Q: The target is [ribosomal protein bS18]-alanine N-acetyltransferase from Acetobacteraceae.

Target sequence: MNTGAIPATVANACALLLARIHAAAFPVSHQWDAKAMETLLAMPGVSVLLADETAEGGDAPGFIMVRVMADEAEILTFAVTPAVRRRGIGRDLLARSMAEMARAGVQTVFLEVARDNAPALALYHSAGFEQVGLRRNYYPDGMDACVMRREI

Starting minibinder: MRRRGFLKLLANREAFERYVARFMEATEAGEDYEFDEEDEGLSPEDREALLRLFALVSRVLREQQ

Predicted structure:
């Protein structure tokens, strides 16, 4: 609900921040722009957890966006910039987000991930997710998505 | 070893808008942001995370303007 209206510039700034991180993390055809981020941020049940390891006043190095609906949740997108990927930021973000979802009463978490994204698949498997489906031609470039699920 | 901080984007949109506006006003005045009585339920951890989020958002806003 937008009753007290986030000023357009504030909402735009949040969306721009997320879009910048997303653009650094994904192939062009998989990227979400600032308008898409603004729309998602306005949806009921959506929240974002940002990693804060910027050493020089730049953008945050990663974020995870989730949507909670009763006892289920979906990881909508999960982006970590290439410059810091091998520092465990992704694992820490995922673990923190899963803990917060569990405290909110979530029992099942779903996500989609590009079938050729071996690092993300490995991370999700190590975090207890398992593949439960495949969505063909899910991405604009024709890439399939693995549907993954974890009980928490 | 550098400790990773985590920032949480507020689910309460009305509070978020109020905080950002006040943070920007305080910053322009060269003052520290002060949480009011309505915010007494916020933990110290949540307050710290919000201030860092406000700083990131303000930086992006200044870049756009």
């Amino acid at each position: 609900m937008n009753t007290g209206a986030i000023p357009a510039t504030v909402a735009n700034a949040c969306a721009l921040l997320l879009a910048r991180i997303h653009a650094a993390a994904f192939p062009v055809s998989h990227q979400w722009d600032a308008k898409a981020m603004e729309t998602l941020l306005a949806m009921p049940g959506v929240s974002v957890l940002l990693a804060d390891e910027t050493a020089e006043g730049g953008d945050a190095p990663g974020f995870i966006m989730v949507r909670v609906m009763a006892d289920e949740a979906e990881i909508l997108t999960f982006a970590v910039t290439p410059a810091v990927r091998r520092r465990g930021i992704g694992r820490d973000l995922l673990a923190r987000s899963m803990a917060e979802m569990a405290r909110a009463g979530v029992q099942t978490v779903f996500l989609e991930v590009a079938r050729d994204n071996a690092p993300a698949l490995a991370l999700y498997h190590s975090a207890g997710f398992e593949q439960v489906g495949l969505r063909r031609n899910y991405y604009p470039d024709g890439m399939d998505a693995c549907v993954m699920r974890r009980e928490i | 070893m550098r400790r990773r901080g985590f920032l949480k984007l507020l689910a309460n949109r009305e509070a978020f808008e109020r905080y950002v506006a006040r943070f920007m006003e305080a910053t322009e005045a060269g003052e520290d942001y002060e949480f009011d009585e309505e915010d007494e339920g916020l933990s110290p951890e949540d307050r710290e995370a919000l201030l860092r989020l406000f700083a990131l958002v303000s930086r992006v806003l200044r870049e756009q303007q």

A: Every structure and outcome here is computed, and none is measured.

Q: Give me a call on the binder change R2->V: keep, cut, or indifferent?

A: Indifferent; predicted binding is flat. This loop change removes a positive charge, but neither version settles reliably on the target. The starting design remains the baseline.

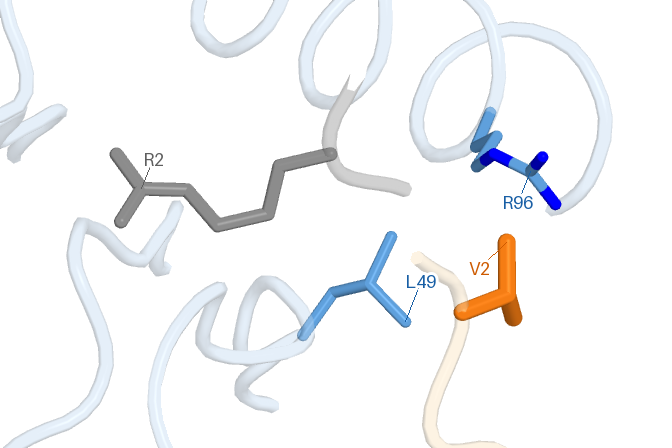
R2->V near target L49 and R96, with the old binder overlaid on the new pose (old side chain gray, new orange, target blue). Dashes in these pictures mark polar contacts in a single prediction; a bond that most other predictions lack is treated as absent in the text.

Q: Real talk, are F6->L, E17->R and R59->E bad news for binding?

A: Yes, predicted binding suffers. They shrink a strand aromatic and reverse a charge in each helix, but with no trustworthy placement, the cause is unclear.

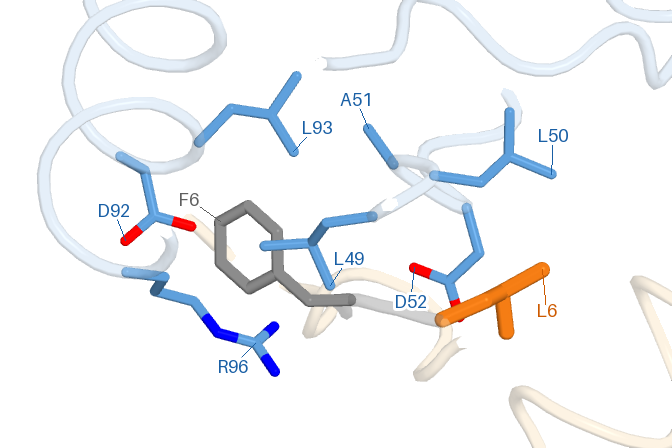
F6->L with target L49, A51, D92, L93 and R96.

Q: Verdict on L9->H, F16->Y and V60->I?

A: Detrimental, by prediction. A loop position and one in the first helix become more polar, and one in the second helix grows. Docking stays too uncertain to explain the decline.

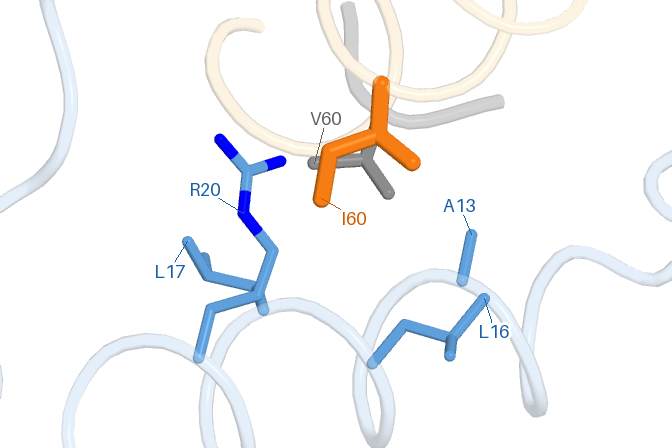
V60->I with target A13, L16, L17 and R20.

Q: G5->R, R13->P and E25->A: keep or toss, binding-wise?

A: Either; modelled binding hardly moves. Even a proline in the first helix makes little difference to a design that has yet to find a site. The baseline stays.

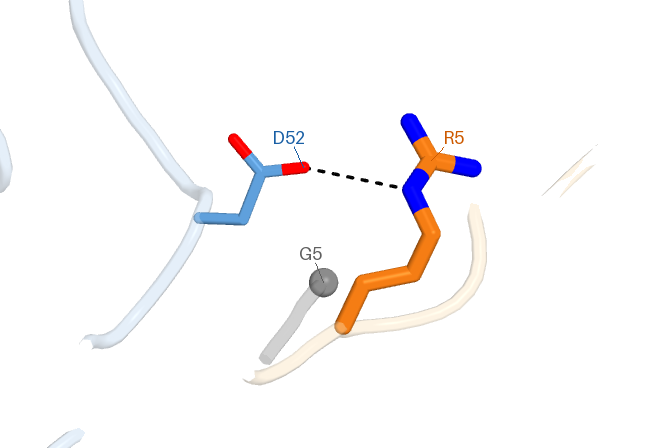
G5->R beside target D52.

Q: Your call on R13->L and L61->A?

A: Indifferent; computed binding is level. One helix gains a leucine and the other loses one, still without a dependable fit. Neither change carries forward.

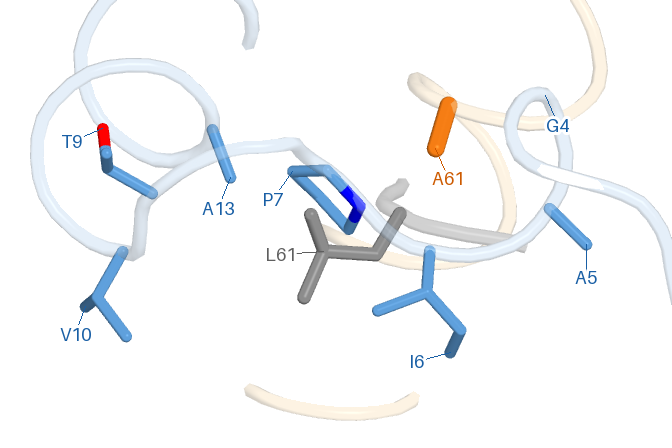
L61->A with target I6, P7, T9, V10 and A13.

Q: Are G5->H, K8->G and R13->A bad news?

A: Yes, expected binding falls. Glycine generally destabilizes strands, which might matter at binder position 8, but no credible interface exists to check that against.

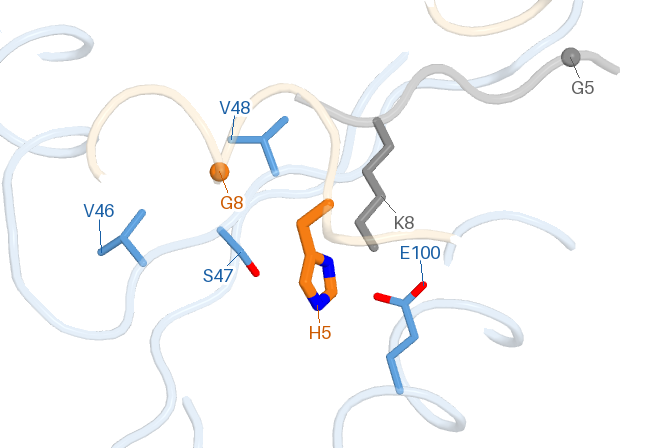
G5->H and K8->G with target V46, S47, V48 and E100, the old binder overlaid on the new pose.

Q: Verdict on A11->T?

A: Strongly beneficial in the prediction, and this becomes the baseline. The binder now has a well-defined placement, with its strand paired against a target strand. Yet T11, in a loop, only grazes target V46, too little to explain the gain. It may instead help shape the loop following the binder's strand.

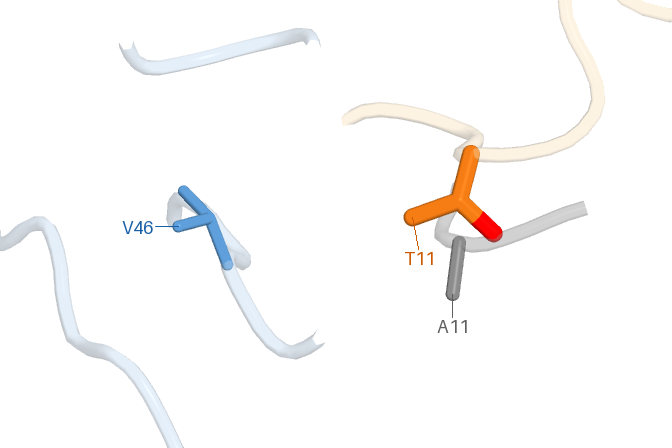
A11->T beside target V46.

Q: L7->A and F16->M: keep or toss?

A: Keep both; predicted binding improves, giving a new baseline. In the strand, A7 gives up leucine's contacts with target L50 and D52 but retains the backbone hydrogen bond to L50. In the first helix, M16 rests on target V10 and C14, as phenylalanine did.

Binder A49 now reaches target D52, and binder D46 forms a salt bridge with target R96, though a few other contacts go. Less bulk may let the binder seat better, but neither change can be credited alone.

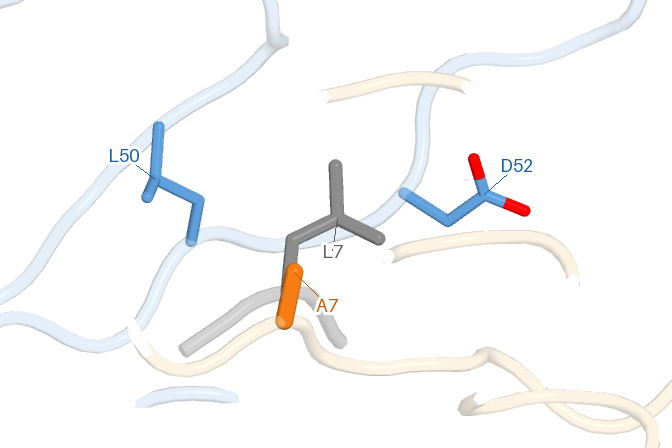
L7->A with target L50 and D52.

Q: Give me a call on F6->Y, L9->Y and V20->L.

A: Cut; modelled binding worsens sharply. Binder F6 lies against target L49, A51, D92, L93 and R96, and tyrosine loses D92. Binder Y9 trades side-chain contact with target V48 for V10 and L41, while binder L20 still meets V10. The binder shifts and its D46 salt bridge breaks, possibly because the larger side chains crowd the interface.

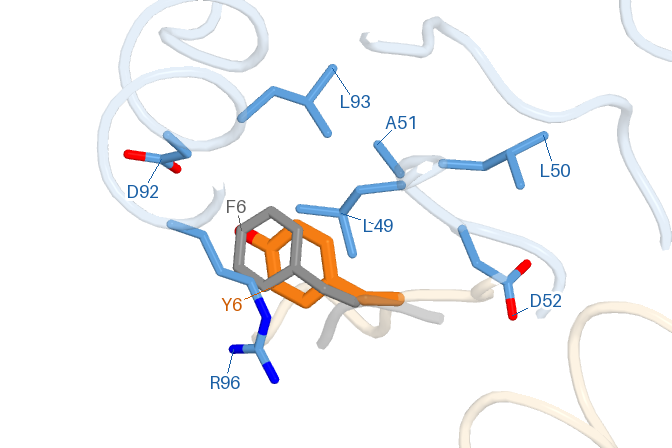
F6->Y with target L49, A51, D92, L93 and R96.

Q: Real talk, do F6->Y and L51->V hurt?

A: Yes, predicted binding suffers badly. Binder Y6 again loses target D92, and the D46 bridge to target R96 goes too. Binder position 51, in the second helix, has no lasting contact either way. That casts suspicion on tyrosine, although valine could weaken the helix.

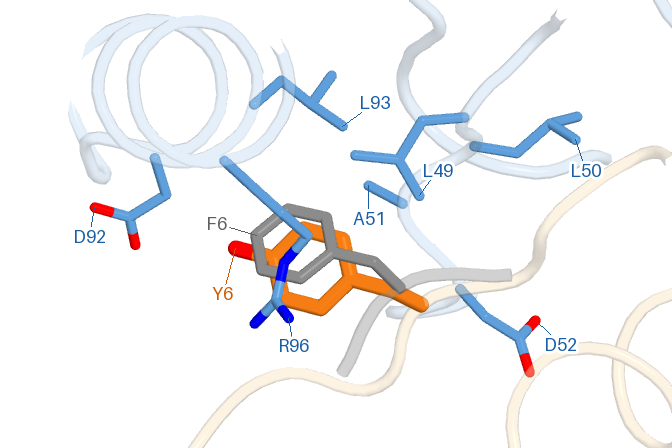
F6->Y among target L49, L50, A51, D92, L93 and R96.

Q: Verdict on K8->W?

A: Severely detrimental, as computed. The strand's lysine only brushes target S47, V48, L49 and E100, yet with tryptophan the binder no longer docks convincingly. A slender, positive side chain probably suits the space near acidic E100 better than a bulky ring.

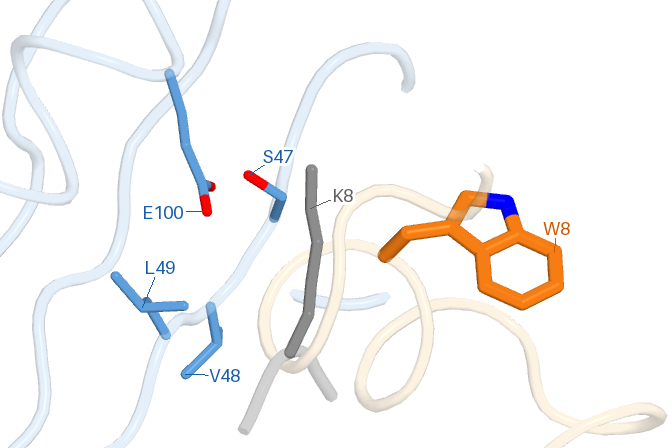
K8->W overlaid on the earlier pose, with target S47, V48, L49 and E100.

Q: L9->Q and E17->I: keep or toss?

A: Toss; expected binding drops steeply, and the placement becomes unreliable. Binder L9 nestles against target C14 and V48 and makes a backbone hydrogen bond to V48, while binder E17 touches target V10. Polar glutamine plausibly fits that greasy patch poorly, but isoleucine may share the blame.

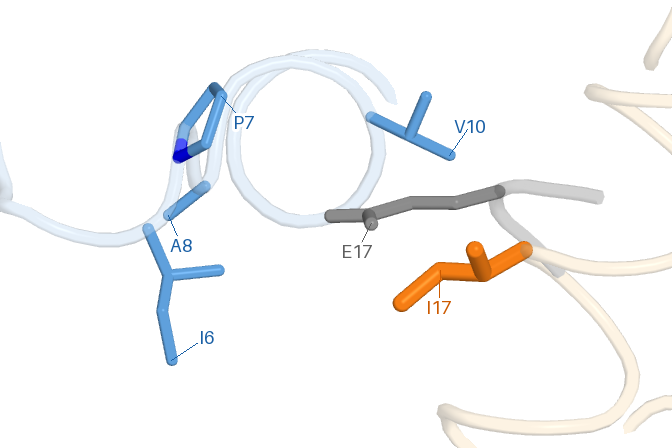
E17->I overlaid on the earlier pose, with target I6, P7, A8 and V10.

Q: Your call on R2->Y, L56->E and Q64->L?

A: Indifferent; predicted binding is flat, so the baseline holds. Binder Y2 gains a hydrogen bond to target E53, and binder L64 extends its contact from target L16 to A8, N12 and A13. However, binder E56 gives up leucine's contact with target L17 and puts a negative charge beside target D59. Gains and losses may cancel.

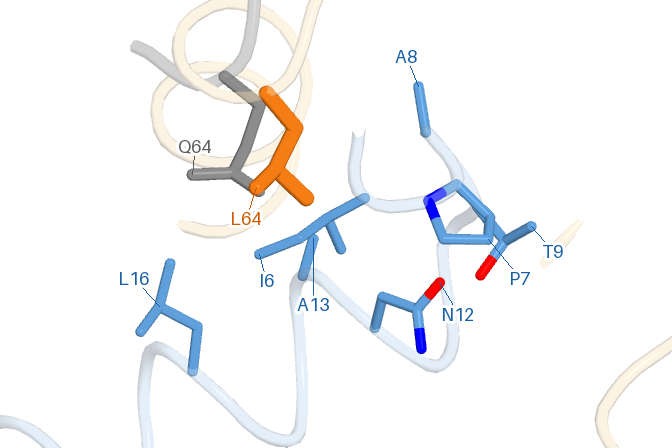
Q64->L with target A8, N12, A13 and L16.

Q: Are K8->R, A21->R and D36->P bad news?

A: No, good news: predicted binding rises, and all three enter the baseline. Where lysine made only glancing contact, binder R8 hydrogen-bonds to target S47 and forms a salt bridge with target E100. Binder R21 skims target A8 and V10, P36 stays off the interface, and E17 regains a hydrogen bond to target V10's backbone. The reach of R8's guanidinium group is the likeliest explanation, though it isn't tested alone.

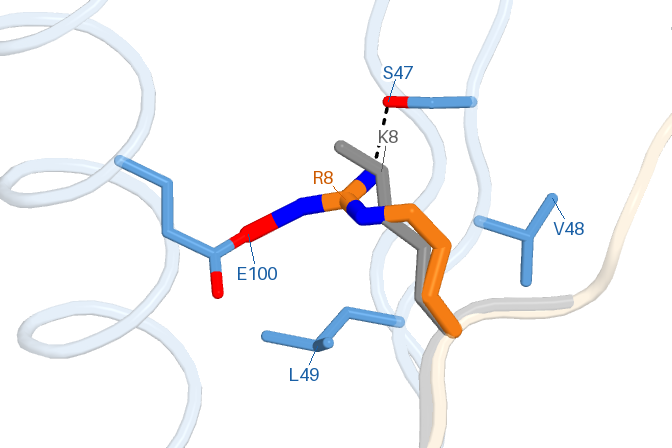
K8->R with target S47, V48, L49 and E100.

Q: Verdict on V60->F?

A: Heavily detrimental in the model. From the second helix, valine touches target A13 and L16, and phenylalanine adds L17 and R20. But binder E17 loses its hydrogen bond, D46 its salt bridge and A49 its contact with target D52. The ring seems to lever the binder out of its fit.

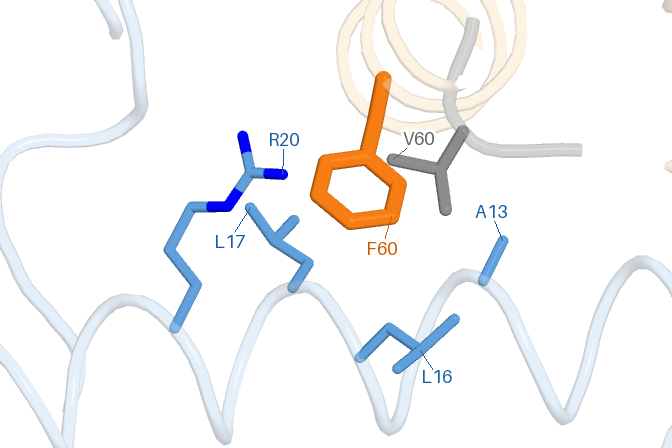
V60->F with target A13, L16, L17 and R20.

Q: F6->Y, L56->R and S58->A: keep or toss?

A: Either; computed binding is about unchanged, and the baseline stays. Binder Y6 keeps phenylalanine's neighbors and hydrogen-bonds to target D92. Binder R56 still touches target L17, adding a salt bridge to target D52 and a hydrogen bond to target D59's backbone, so positive charge seems to suit this acidic loop. Binder A58 makes no persistent contact, and binder R59 loses its bridge to D59.

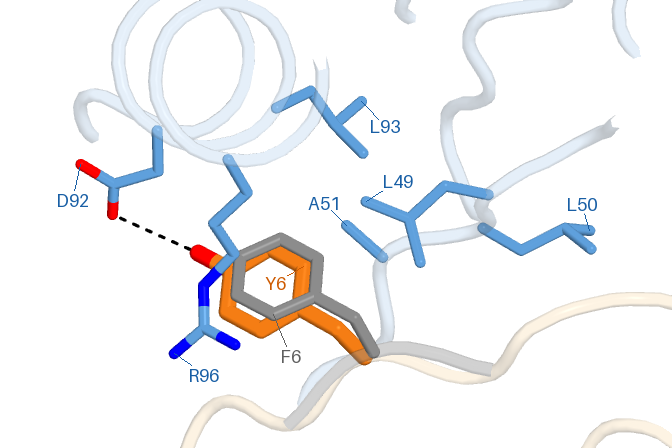
F6->Y surrounded by target L49, A51, D92, L93 and R96.

Q: Give me a call on G5->H with F6->Y.

A: Cut; predicted binding is much weaker. Binder H5 preserves glycine's backbone hydrogen bond to target D52, and Y6 again bonds to target D92. Meanwhile, D46, A49 and L53 in the binder's second helix lose their respective contacts with target R96, D52 and L50, which may account for the drop.

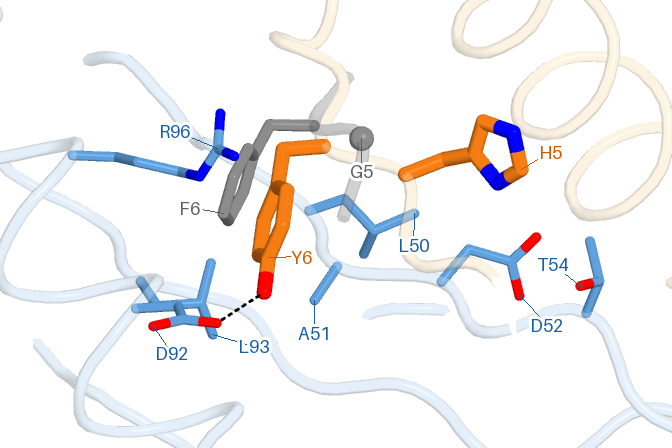
F6->Y and G5->H with target L50, A51, D52, T54, D92, L93 and R96.

Q: Real talk, is F6->Y alone bad news?

A: Yes, modelled binding suffers greatly. Tyrosine keeps the same target neighbors and adds the hydrogen bond to D92, so the contacts don't explain it. Perhaps partly burying a hydroxyl costs more than that bond repays. This suggests that L56->R, S58->A or both offset a tyrosine penalty in round 16.

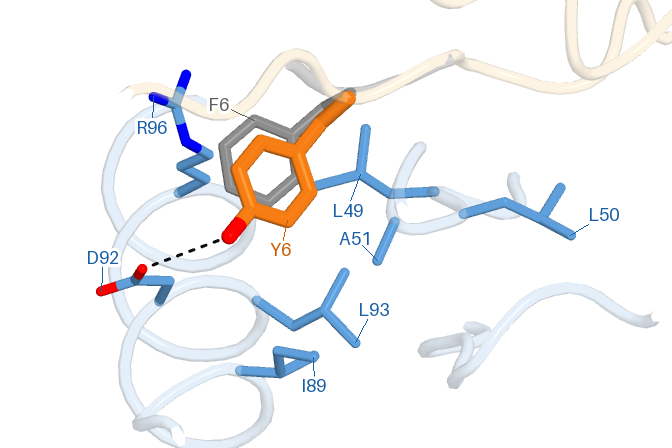
F6->Y with target L49, A51, I89, D92, L93 and R96.

Q: Which design comes out best?

A: The one from round 14, carrying L7->A, R8 in place of K8, A11->T, F16->M, A21->R and D36->P. It is predicted to bind far better than the starting design.

Final sequence: MRRRGFARLLTNREAMERYVRRFMEATEAGEDYEFPEEDEGLSPEDREALLRLFALVSRVLREQQ

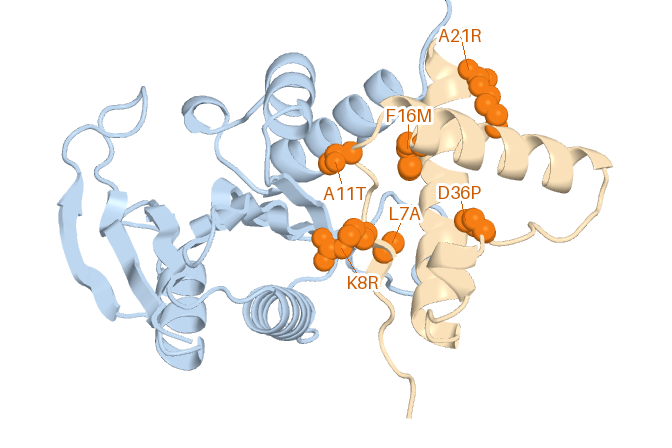
The whole final complex, with the target pale blue, the binder pale orange and side chains that differ from the start as orange spheres.

Q: What does this target want from a binder?

A: The predictions favor backbone pairing, with binder G5, A7 and L9 bonded to target D52, L50 and V48. Along that stretch, they favor phenylalanine at 6, leucine at 9 and, from grouped changes, a small residue at 7 and arginine at 8. Threonine at 11 is the clearest single gain, despite making little contact.

Moderately sized nonpolar side chains, binder M16, V20, L56, V57, V60 and L61, cover the target surface from A8 to L17. Complementary charges surround them: binder R4 meets target E53 and D92, R8 meets E100, D46 meets R96, R52 meets D52, R59 meets D59, and E63 meets R20. Most of these pairs are untested individually.

The predictions argue against tyrosine at binder position 6, tryptophan at 8 and phenylalanine at 60, and less certainly against a polar residue at 9. Extra contacts at one spot appear worthwhile only if the rest of the interface stays seated.